A glutamate stands out from the helical face of CutA1, a divalent cation tolerance protein from Bacillota, presenting a negative charge beside a patch of leucine, alanine and isoleucine. This surface is the site addressed here by a nanobody. All structures and binding outcomes are computational predictions, and none has been measured.

Target sequence: MNFDIKEVKIEIYIPEEYIEEIRNALTLAGACRAGNYDHVLSYQSTKGFWRPLENSHPFHGEKGTICCGTEARVEVRCPVEFLEEAVKTVRRIHPYEEPVINVIPLLDV

Starting nanobody: EVQLVESGGGLVQAGGSLRLSCVASGITISNDIMAWYRQPPGNERDWVATIWEDETLYADSVKGRFTVSRDNAKNTLYLQMNSLEPEDTATYYCWDRTNDIWGQGTLVTVSS

Co-folded model of the target and the binder:
Amino acid sequence: MNFDIKEVKIEIYIPEEYIEEIRNALTLAGACRAGNYDHVLSYQSTKGFWRPLENSHPFHGEKGTICCGTEARVEVRCPVEFLEEAVKTVRRIHPYEEPVINVIPLLDV
Amino acid sequence: EVQLVESGGGLVQAGGSLRLSCVASGITISNDIMAWYRQPPGNERDWVATIWEDETLYADSVKGRFTVSRDNAKNTLYLQMNSLEPEDTATYYCWDRTNDIWGQGTLVTVSS
């Protein structure tokens, strides 16, 4: 079964000090739209765990140690036609070597 | 040796202007994603501006007053700061996001 997917939700985990930059960059890429509004972004504080592996260059944490920290889970909407540029934008701007970027299809309702 | 060196900071009265420079050595920054960040005294680091290719982005607090640019022939990133306010007082850092290299910063103090 195929659904027509016109928009996606992009979830990004990022330190709070970078949210303004990523919001403005994603808006330029065509994301962060909701009707007649742009710069639309919501986020919430989250706690998470990670362990940097031997070949990593961690922004936070120490190699080989399970770390716990706080970061923002950011959510934006993005039309599918701008998805490629939006994902490139996140990778361009994100401070992490391996940013967590989830792309979730949205039903047209 | 690869480094970024900021200069042009100082004391200025509110409403004044300054131009900061960030000179790169050991790397060529012409194709890099470059940014300016600032750290107000006793506060966390804040984003100011980002430039890559022909695109520029600005924090809301500086939009219309600050301009980021670069001169590839001089391997230098600039931040032109106009209509300065006391809230702009901070140490300003240049960041080569592509190579993950930070400068040591230059202090800007805006007096009322």
């Amino acid at each position: 079964m195929n659904f027509d997917i016109k928009e996606v939700k992009i979830e990004i985990y990022i330190p709070e000090e970078y949210i303004e930059e990523i919001r403005n960059a994603l808006t330029l890429a065509g994301a962060c739209r909701a009707g007649n509004y742009d710069h639309v972004l919501s986020y919430q504080s989250t706690k998470g765990f990670w362990r940097p592996l031997e070949n990593s260059h961690p922004f936070h944490g120490e190699k080989g140690t399970i770390c716990c920290g706080t970061e923002a889970r950011v959510e934006v909407r993005c039309p599918v036609e701008f998805l490629e540029e939006a994902v490139k934008t996140v990778r361009r701007i994100h401070p992490y070597e391996e940013p967590v970027i989830n792309v979730i299809p949205l039903l047209d309702v | 040796e690869v480094q970024l060196v900021e200069s042009g900071g100082g004391l200025v009265q509110a409403g004044g202007s300054l131009r900061l420079s960030c000179v790169a050595s050991g790397i060529t920054i012409s194709n890099d994603i470059m940014a300016w960040y600032r750290q107000p005294p006793g506060n966390e680091r804040d984003w100011v501006a980002t430039i890559w290719e022909d695109e520029t982005l600005y924090a809301d607090s500086v939009k219309g007053r600050f301009t980021v640019s670069r001169d590839n022939a001089k391997n230098t990133l600039y931040l032109q700061m106009n209509s300065l306010e006391p809230e702009d007082t901070a140490t300003y850092y240049c960041w080569d996001r592509t190579n993950d290299i930070w400068g040591q910063g230059t202090l800007v103090t805006v007096s009322s």

Numbering runs sequentially along each chain and follows no antibody scheme. The glutamate is the target's Glu21, which in the starting model accepts hydrogen bonds from the binder's Tyr37, Trp47 and Thr50. Each variant is made from the best design so far, called the baseline, and is compared with it.

## Variant 1: T50E

The binder's Thr50, in CDR2, hydrogen-bonds to the target's Glu21. With T50E, the design is a much poorer predicted binder and has no reliable pose. The likely cause is that a small hydrogen-bond donor gives way to a longer acid, setting one negative charge against another.

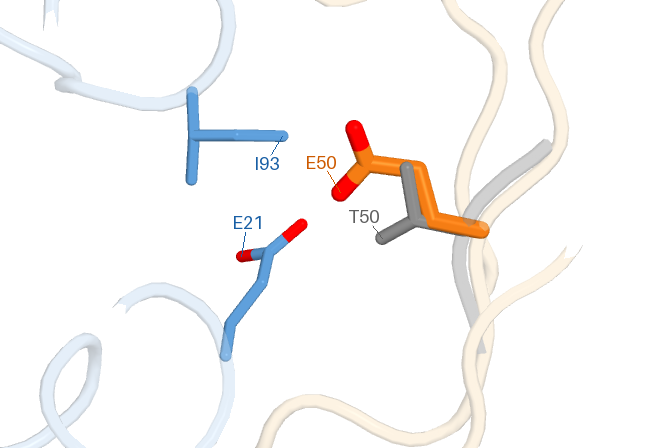
T50E laid onto the baseline pose, with the old side chain in gray, the new one in orange and the target's Glu21 and Ile93 in blue. Here and below, any dashes link polar atoms that lie close in one sampled model; a bond that most other predictions lack is treated as absent in the text.

## Variant 2: R97G

R97G removes a CDR3 side chain that rests against the target's Ile93 and hydrogen-bonds to its backbone. The variant ranks far lower, and its position on the target is uncertain. Glycine offers neither arginine's reach nor its polar tip, which suggests that this contact helps anchor the binder.

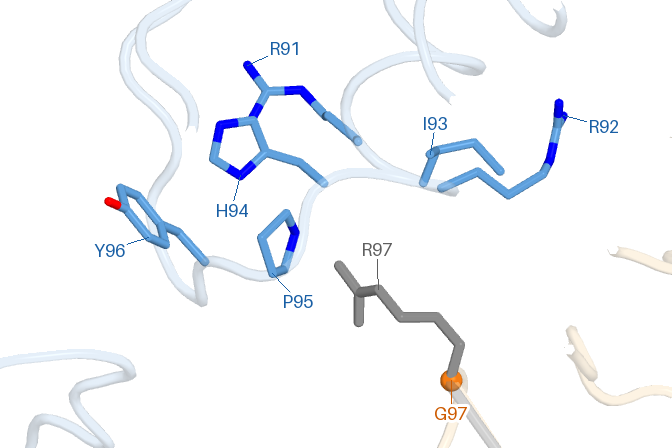
R97G laid onto the baseline pose, beside target residues Arg91 to Tyr96.

## Variant 3: I33Y, A59Y and R97P

In the binder, Ile33 of CDR1 lies against the target's Arg92, Ala59 of CDR2 grazes Glu20, and Arg97 holds Ile93. Together, I33Y, A59Y and R97P give a far poorer predicted binder with no dependable pose. Losing the arginine may be enough, although the bulky tyrosines could also crowd the interface.

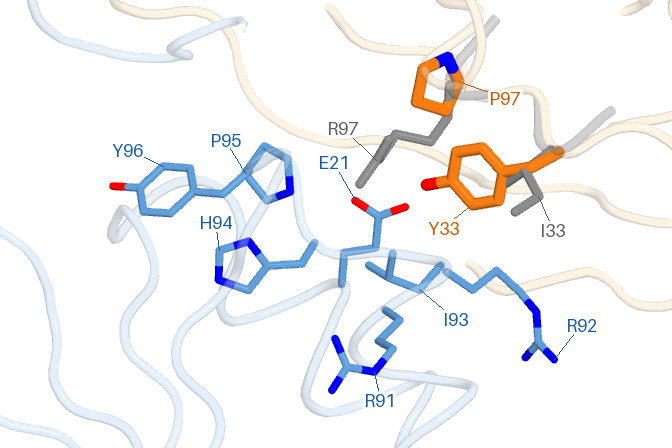
R97P and I33Y laid onto the baseline pose, with the target's Glu21 and Arg91 to Tyr96.

## Variant 4: L57R

Leu57 of CDR2 sits on a helical patch formed by the target's Asn24, Ala25 and Leu28. L57R ranks much lower, and the model cannot place it with confidence. A long, charged side chain probably fits badly on this shallow, largely nonpolar surface.

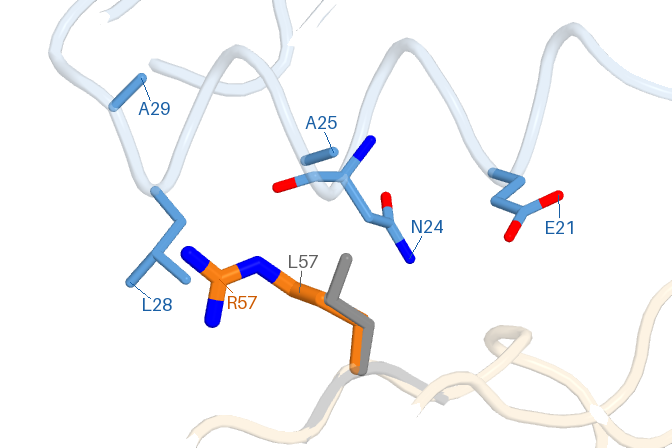
L57R laid onto the baseline pose, near the target's Glu21, Asn24, Ala25, Leu28 and Ala29.

## Variant 5: W95Y

W95Y replaces the CDR3 tryptophan that leans on the target's Tyr18. Although the side chain remains aromatic, the result is a much poorer predicted binder whose pose is unresolved. The broader indole ring may fill space, or support CDR3, in a way that tyrosine cannot.

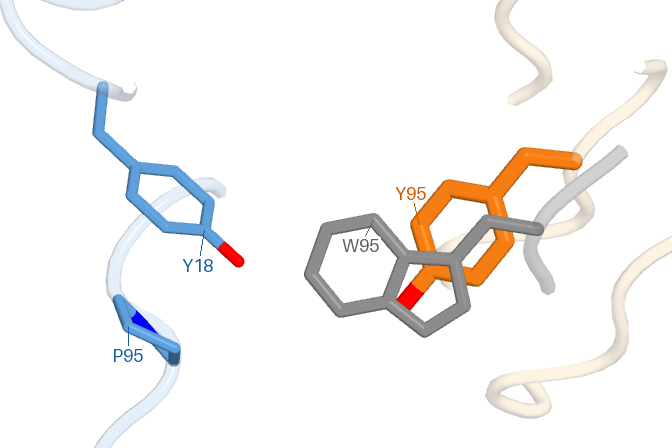
W95Y with the target's Tyr18 and Pro95.

## Variant 6: I33L, A59N and W95Y

Here W95Y is joined by I33L and A59N, at binder positions that meet the target's Arg92 and brush its Glu20, respectively. This combination ranks far below the baseline, with no trustworthy pose. Since W95Y does the same alone, little can be inferred about the other mutations.

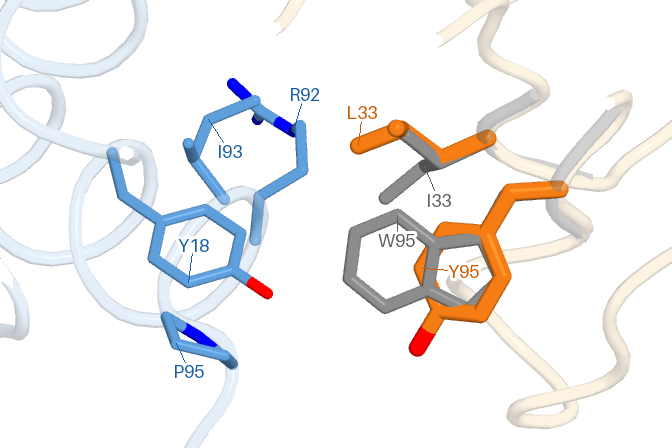
I33L and W95Y laid onto the baseline pose, with the target's Tyr18, Arg92, Ile93 and Pro95.

## Variant 7: T50V, E55L and R97M

T50V, E55L and R97M put nonpolar side chains where the binder meets the target's Glu21, Leu28 and Ile93, respectively. The variant is a far poorer predicted binder, and no clear pose emerges. Valine lacks threonine's hydroxyl and methionine lacks arginine's donor groups, so lost hydrogen bonds are a plausible cause, though no single mutation can be blamed.

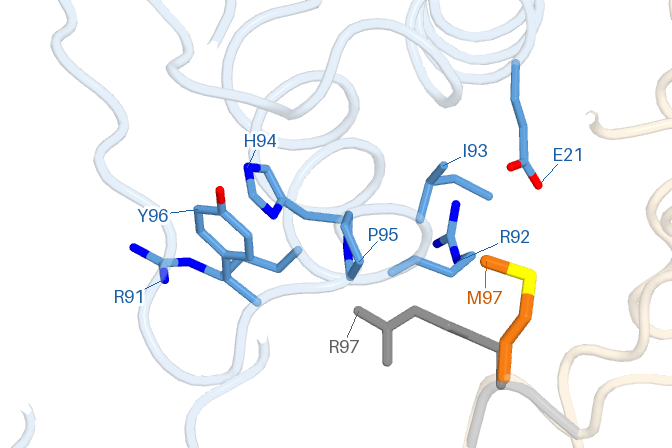
R97M laid onto the baseline pose, with the target's Glu21 and Arg91 to Tyr96.

## Variant 8: I33V, T56D and L57V

I33V and L57V shorten the binder side chains that lie on the target's Arg92 and on its Asn24, Ala25 and Leu28 patch. T56D alters a CDR2 residue with no lasting target contact. The variant ranks far higher, and all three mutations are carried into a new baseline.

Val33 still meets Arg92, Val57 keeps Ala25 and Leu28, and Asp56 only skims Leu28. Elsewhere, the binder's Trp52 gains packing on the target's Ile93, its Asp60 hydrogen-bonds to Asn24, and its Arg97 now makes a salt bridge with Glu21. The binder also gives up the hydrogen bond from Tyr37 to Glu21, along with the packing of Trp47 on Asn24 and of Trp95 on Tyr18, so that last contact may not fully explain the W95Y result. The smaller side chains perhaps let the nanobody settle more snugly, but the credit belongs to the set as a whole.

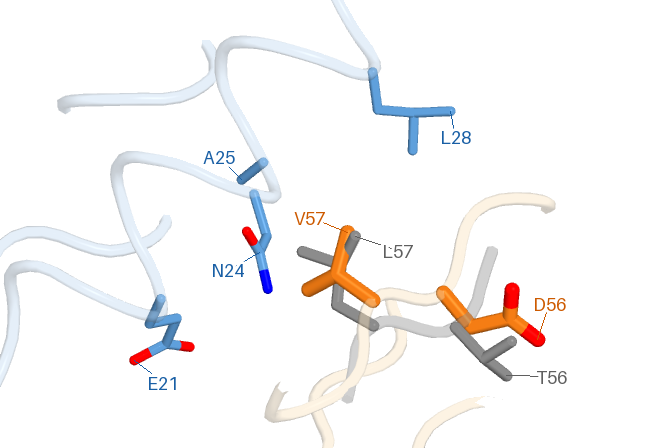
L57V and T56D with the target's Glu21, Asn24, Ala25 and Leu28.

## Variant 9: V33Y, E55L and V57I

V33Y enlarges the binder residue on the target's Arg92, V57I enlarges the one on Ala25 and Leu28, and E55L removes a charge beside Leu28. Predicted binding is much poorer, and the pose is undetermined. Extra bulk may disturb a close fit, but the three effects cannot be separated.

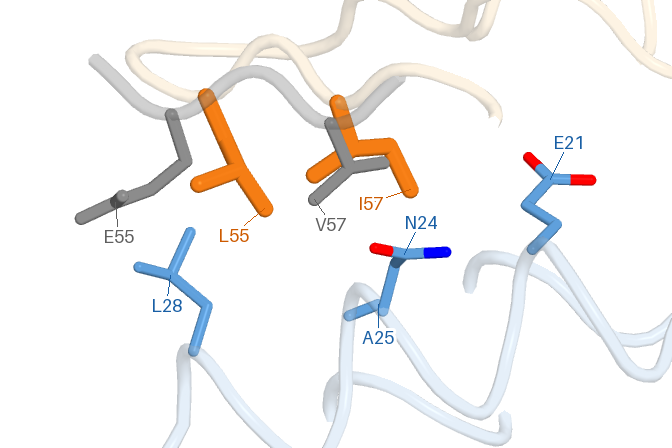
V57I and E55L with the target's Glu21, Asn24, Ala25 and Leu28.

## Variant 10: E53Q, E55L and R97Q

The binder's Glu53, in CDR2, lightly touches the target's Arg92, Glu55 lies on Leu28, and Arg97 links Glu21 to Ile93. Neutralizing all three with E53Q, E55L and R97Q yields a variant that ranks far lower and lacks a credible pose. Glutamine can donate hydrogen bonds, but it is shorter than arginine and cannot form the salt bridge, which may account for much of the drop.

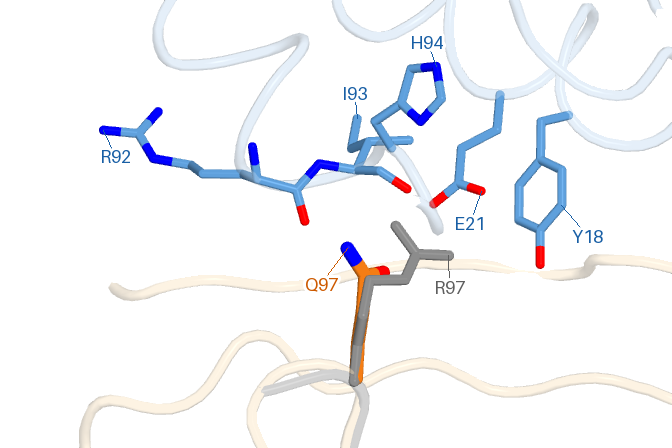
R97Q laid onto the baseline pose, with the target's Tyr18, Glu21, Arg92, Ile93 and His94.

## Variant 11: R97P

R97P now appears alone, replacing the binder's link to the target's Glu21 and Ile93. It makes a much poorer predicted binder that the model cannot dock reliably. Proline donates no hydrogen bonds and may also distort CDR3.

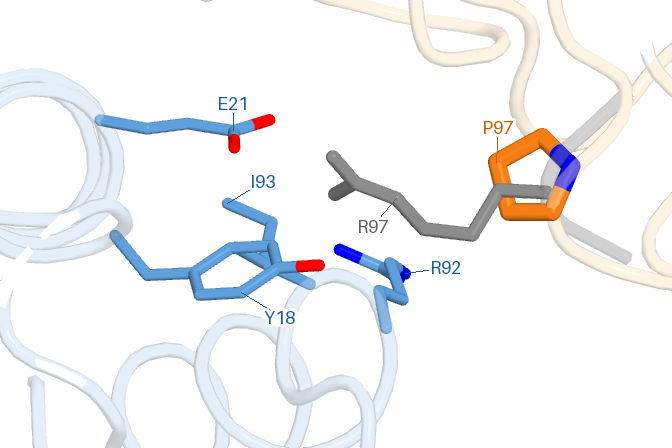
R97P laid onto the baseline pose, with the target's Tyr18, Glu21, Arg92 and Ile93.

## Variant 12: R97F

R97F substitutes an aromatic ring for the arginine that pairs with the target's Glu21 and both packs against and hydrogen-bonds to Ile93. The design ranks far lower, its placement in doubt. Phenylalanine could in principle pack against isoleucine, so bulk alone seems no substitute for the polar contacts.

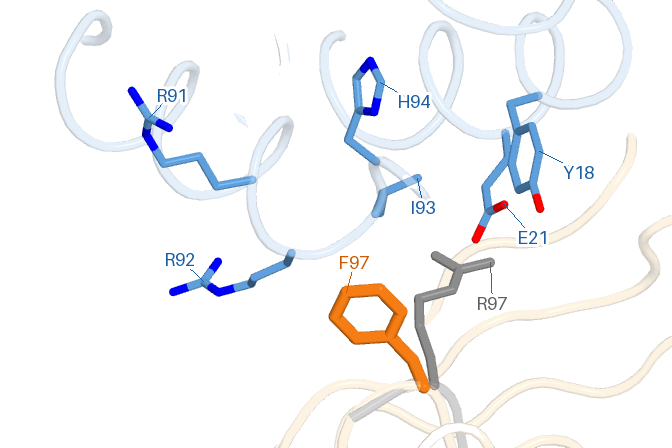
R97F laid onto the baseline pose, with the target's Tyr18, Glu21 and Arg91 to His94.

## Variant 13: W52D, A59K and R97V

Trp52 of CDR2 covers the target's Arg92 and Ile93, Ala59 brushes Glu20 and Asn24, and Arg97 engages Glu21 and Ile93. W52D, A59K and R97V produce a far poorer predicted binder without a settled pose. Both large side chains on Ile93 disappear at once, a likely explanation that leaves the tryptophan's own contribution unknown.

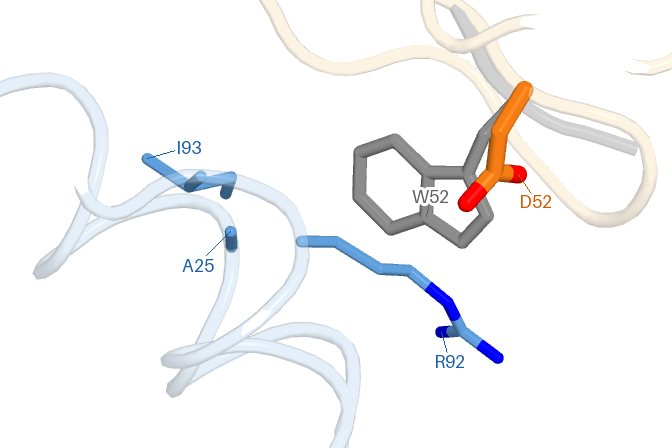
W52D laid onto the baseline pose, with the target's Ala25, Arg92 and Ile93.

## Variant 14: E55K

E55K reverses the charge of the CDR2 residue that rests on the target's Leu28. The variant is a better predicted binder and becomes the baseline.

Lys55 keeps the Leu28 contact and adds a salt bridge to the target's Glu85. Lysine seems suited to both jobs, with a hydrocarbon stem for the leucine and a positive tip for the acid, whereas glutamate carries the same charge as Glu85 and leucine carries none. Nearby, the binder's Glu53 forms a salt bridge with the target's Arg92, the backbone of its Asn31 hydrogen-bonds to that same arginine, and its Trp52 reaches Ala25.

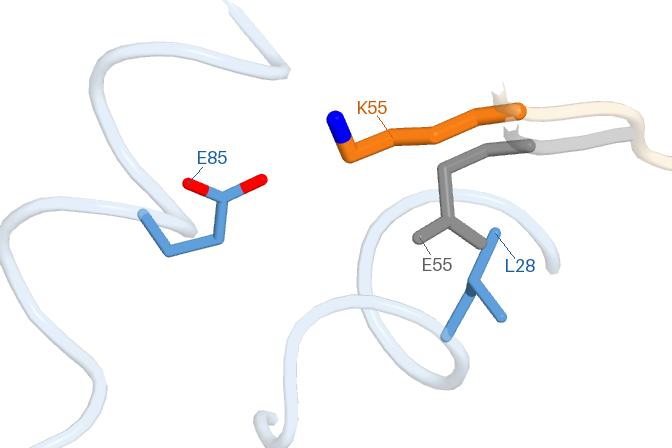
E55K with the target's Leu28 and Glu85.

## Variant 15: E53P, D56I and Y58N

E53P, D56I and Y58N all fall in CDR2, where Glu53 pairs with the target's Arg92, Asp56 skims Leu28, and the backbone of Tyr58 hydrogen-bonds to Asn24. Ranking far below the baseline, the variant has no convincing pose. Proline removes the charge needed for the salt bridge, and any of the three mutations might reshape the loop.

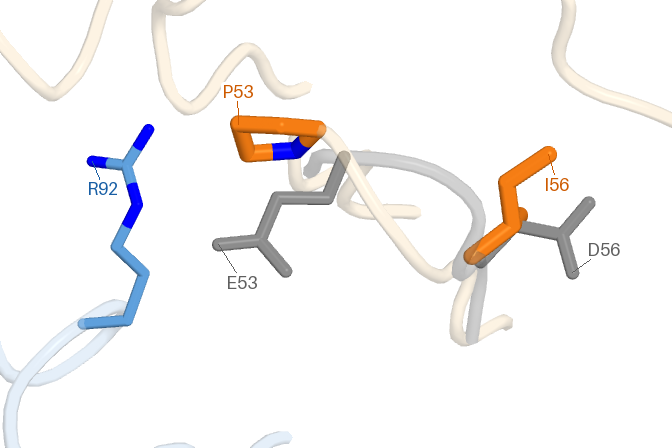
E53P and D56I laid onto the baseline pose, with the target's Arg92.

## Variant 16: R97I

R97I places a branched hydrocarbon where the binder's arginine bridges the target's Glu21 and the Ile93 backbone. It is a much poorer predicted binder, with an uncertain pose. As with the other replacements here, the missing long, positively charged donor is the probable cause.

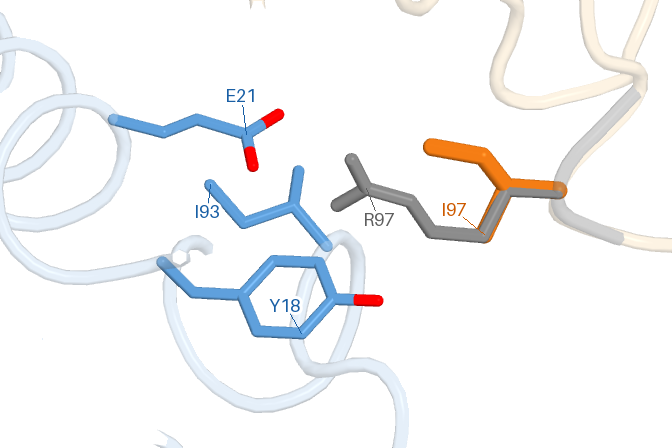
R97I laid onto the baseline pose, with the target's Tyr18, Glu21 and Ile93.

## Variant 17: E53W, A59N and R97V

E53W and R97V replace the binder residues that form salt bridges with the target's Arg92 and Glu21, while A59N alters a marginal contact with Glu20. The variant ranks far lower and adopts a different pose. Trp53 and Asn59 make no persistent contact, and Val97 merely grazes the target's Leu83 and Val103. Without these charge pairs, the original orientation is presumably no longer favored.

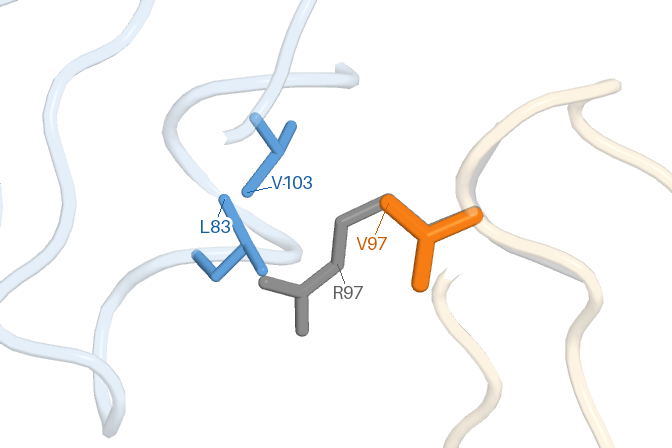
R97V near the target's Leu83 and Val103, with the baseline binder laid onto the variant's pose.

## What the target asks of a binder

The best design is variant 14, carrying I33V, E55K, T56D and L57V. It is a far better predicted binder than the starting nanobody, and its interface is modelled with confidence.

Final sequence: EVQLVESGGGLVQAGGSLRLSCVASGITISNDVMAWYRQPPGNERDWVATIWEDKDVYADSVKGRFTVSRDNAKNTLYLQMNSLEPEDTATYYCWDRTNDIWGQGTLVTVSS

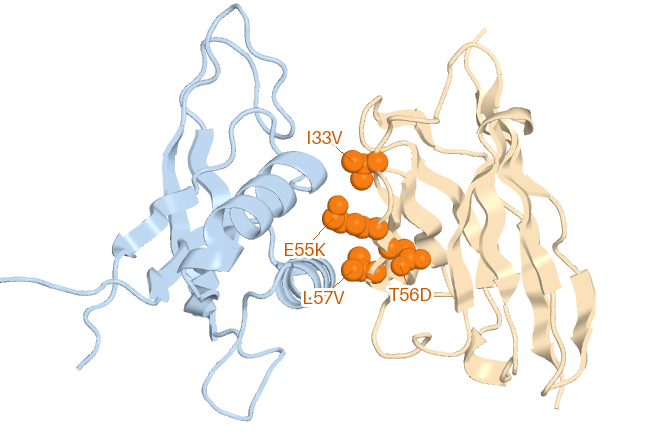
The final complex, with the target in pale blue, the binder in pale orange and the side chains that differ from the start as orange spheres.

The predictions favor a binder that meets the target's Glu21 with hydrogen-bond donors and positive charge. Threonine at binder position 50 supplies a small donor, and arginine at 97 spans Glu21 and the Ile93 backbone. Every variant lacking that arginine ranks far lower.

Against the target's nonpolar surfaces, the models favor compact aliphatic side chains and broad rings. The binder's Val33 sits on Arg92 and Ile93, and Val57 on Asn24, Ala25 and Leu28, though neither valine is tested alone. Trp52 covers Ala25, Thr89, Arg92 and Ile93, Trp47 lies on Glu20 and Glu21, and Trp95 again meets Tyr18 in the final model.

Around the rim, complementary charges are favored: the binder's Lys55 with the target's Glu85, Glu53 with Arg92, and Asp60 with Arg23, although Asp60 also lies close to the like-charged Glu20. Of these pairs, only the first is supported by a single mutation. The clearest changes to avoid, by prediction, are an acid at binder position 50, arginine at 57, tyrosine in place of Trp95, and the loss of Arg97.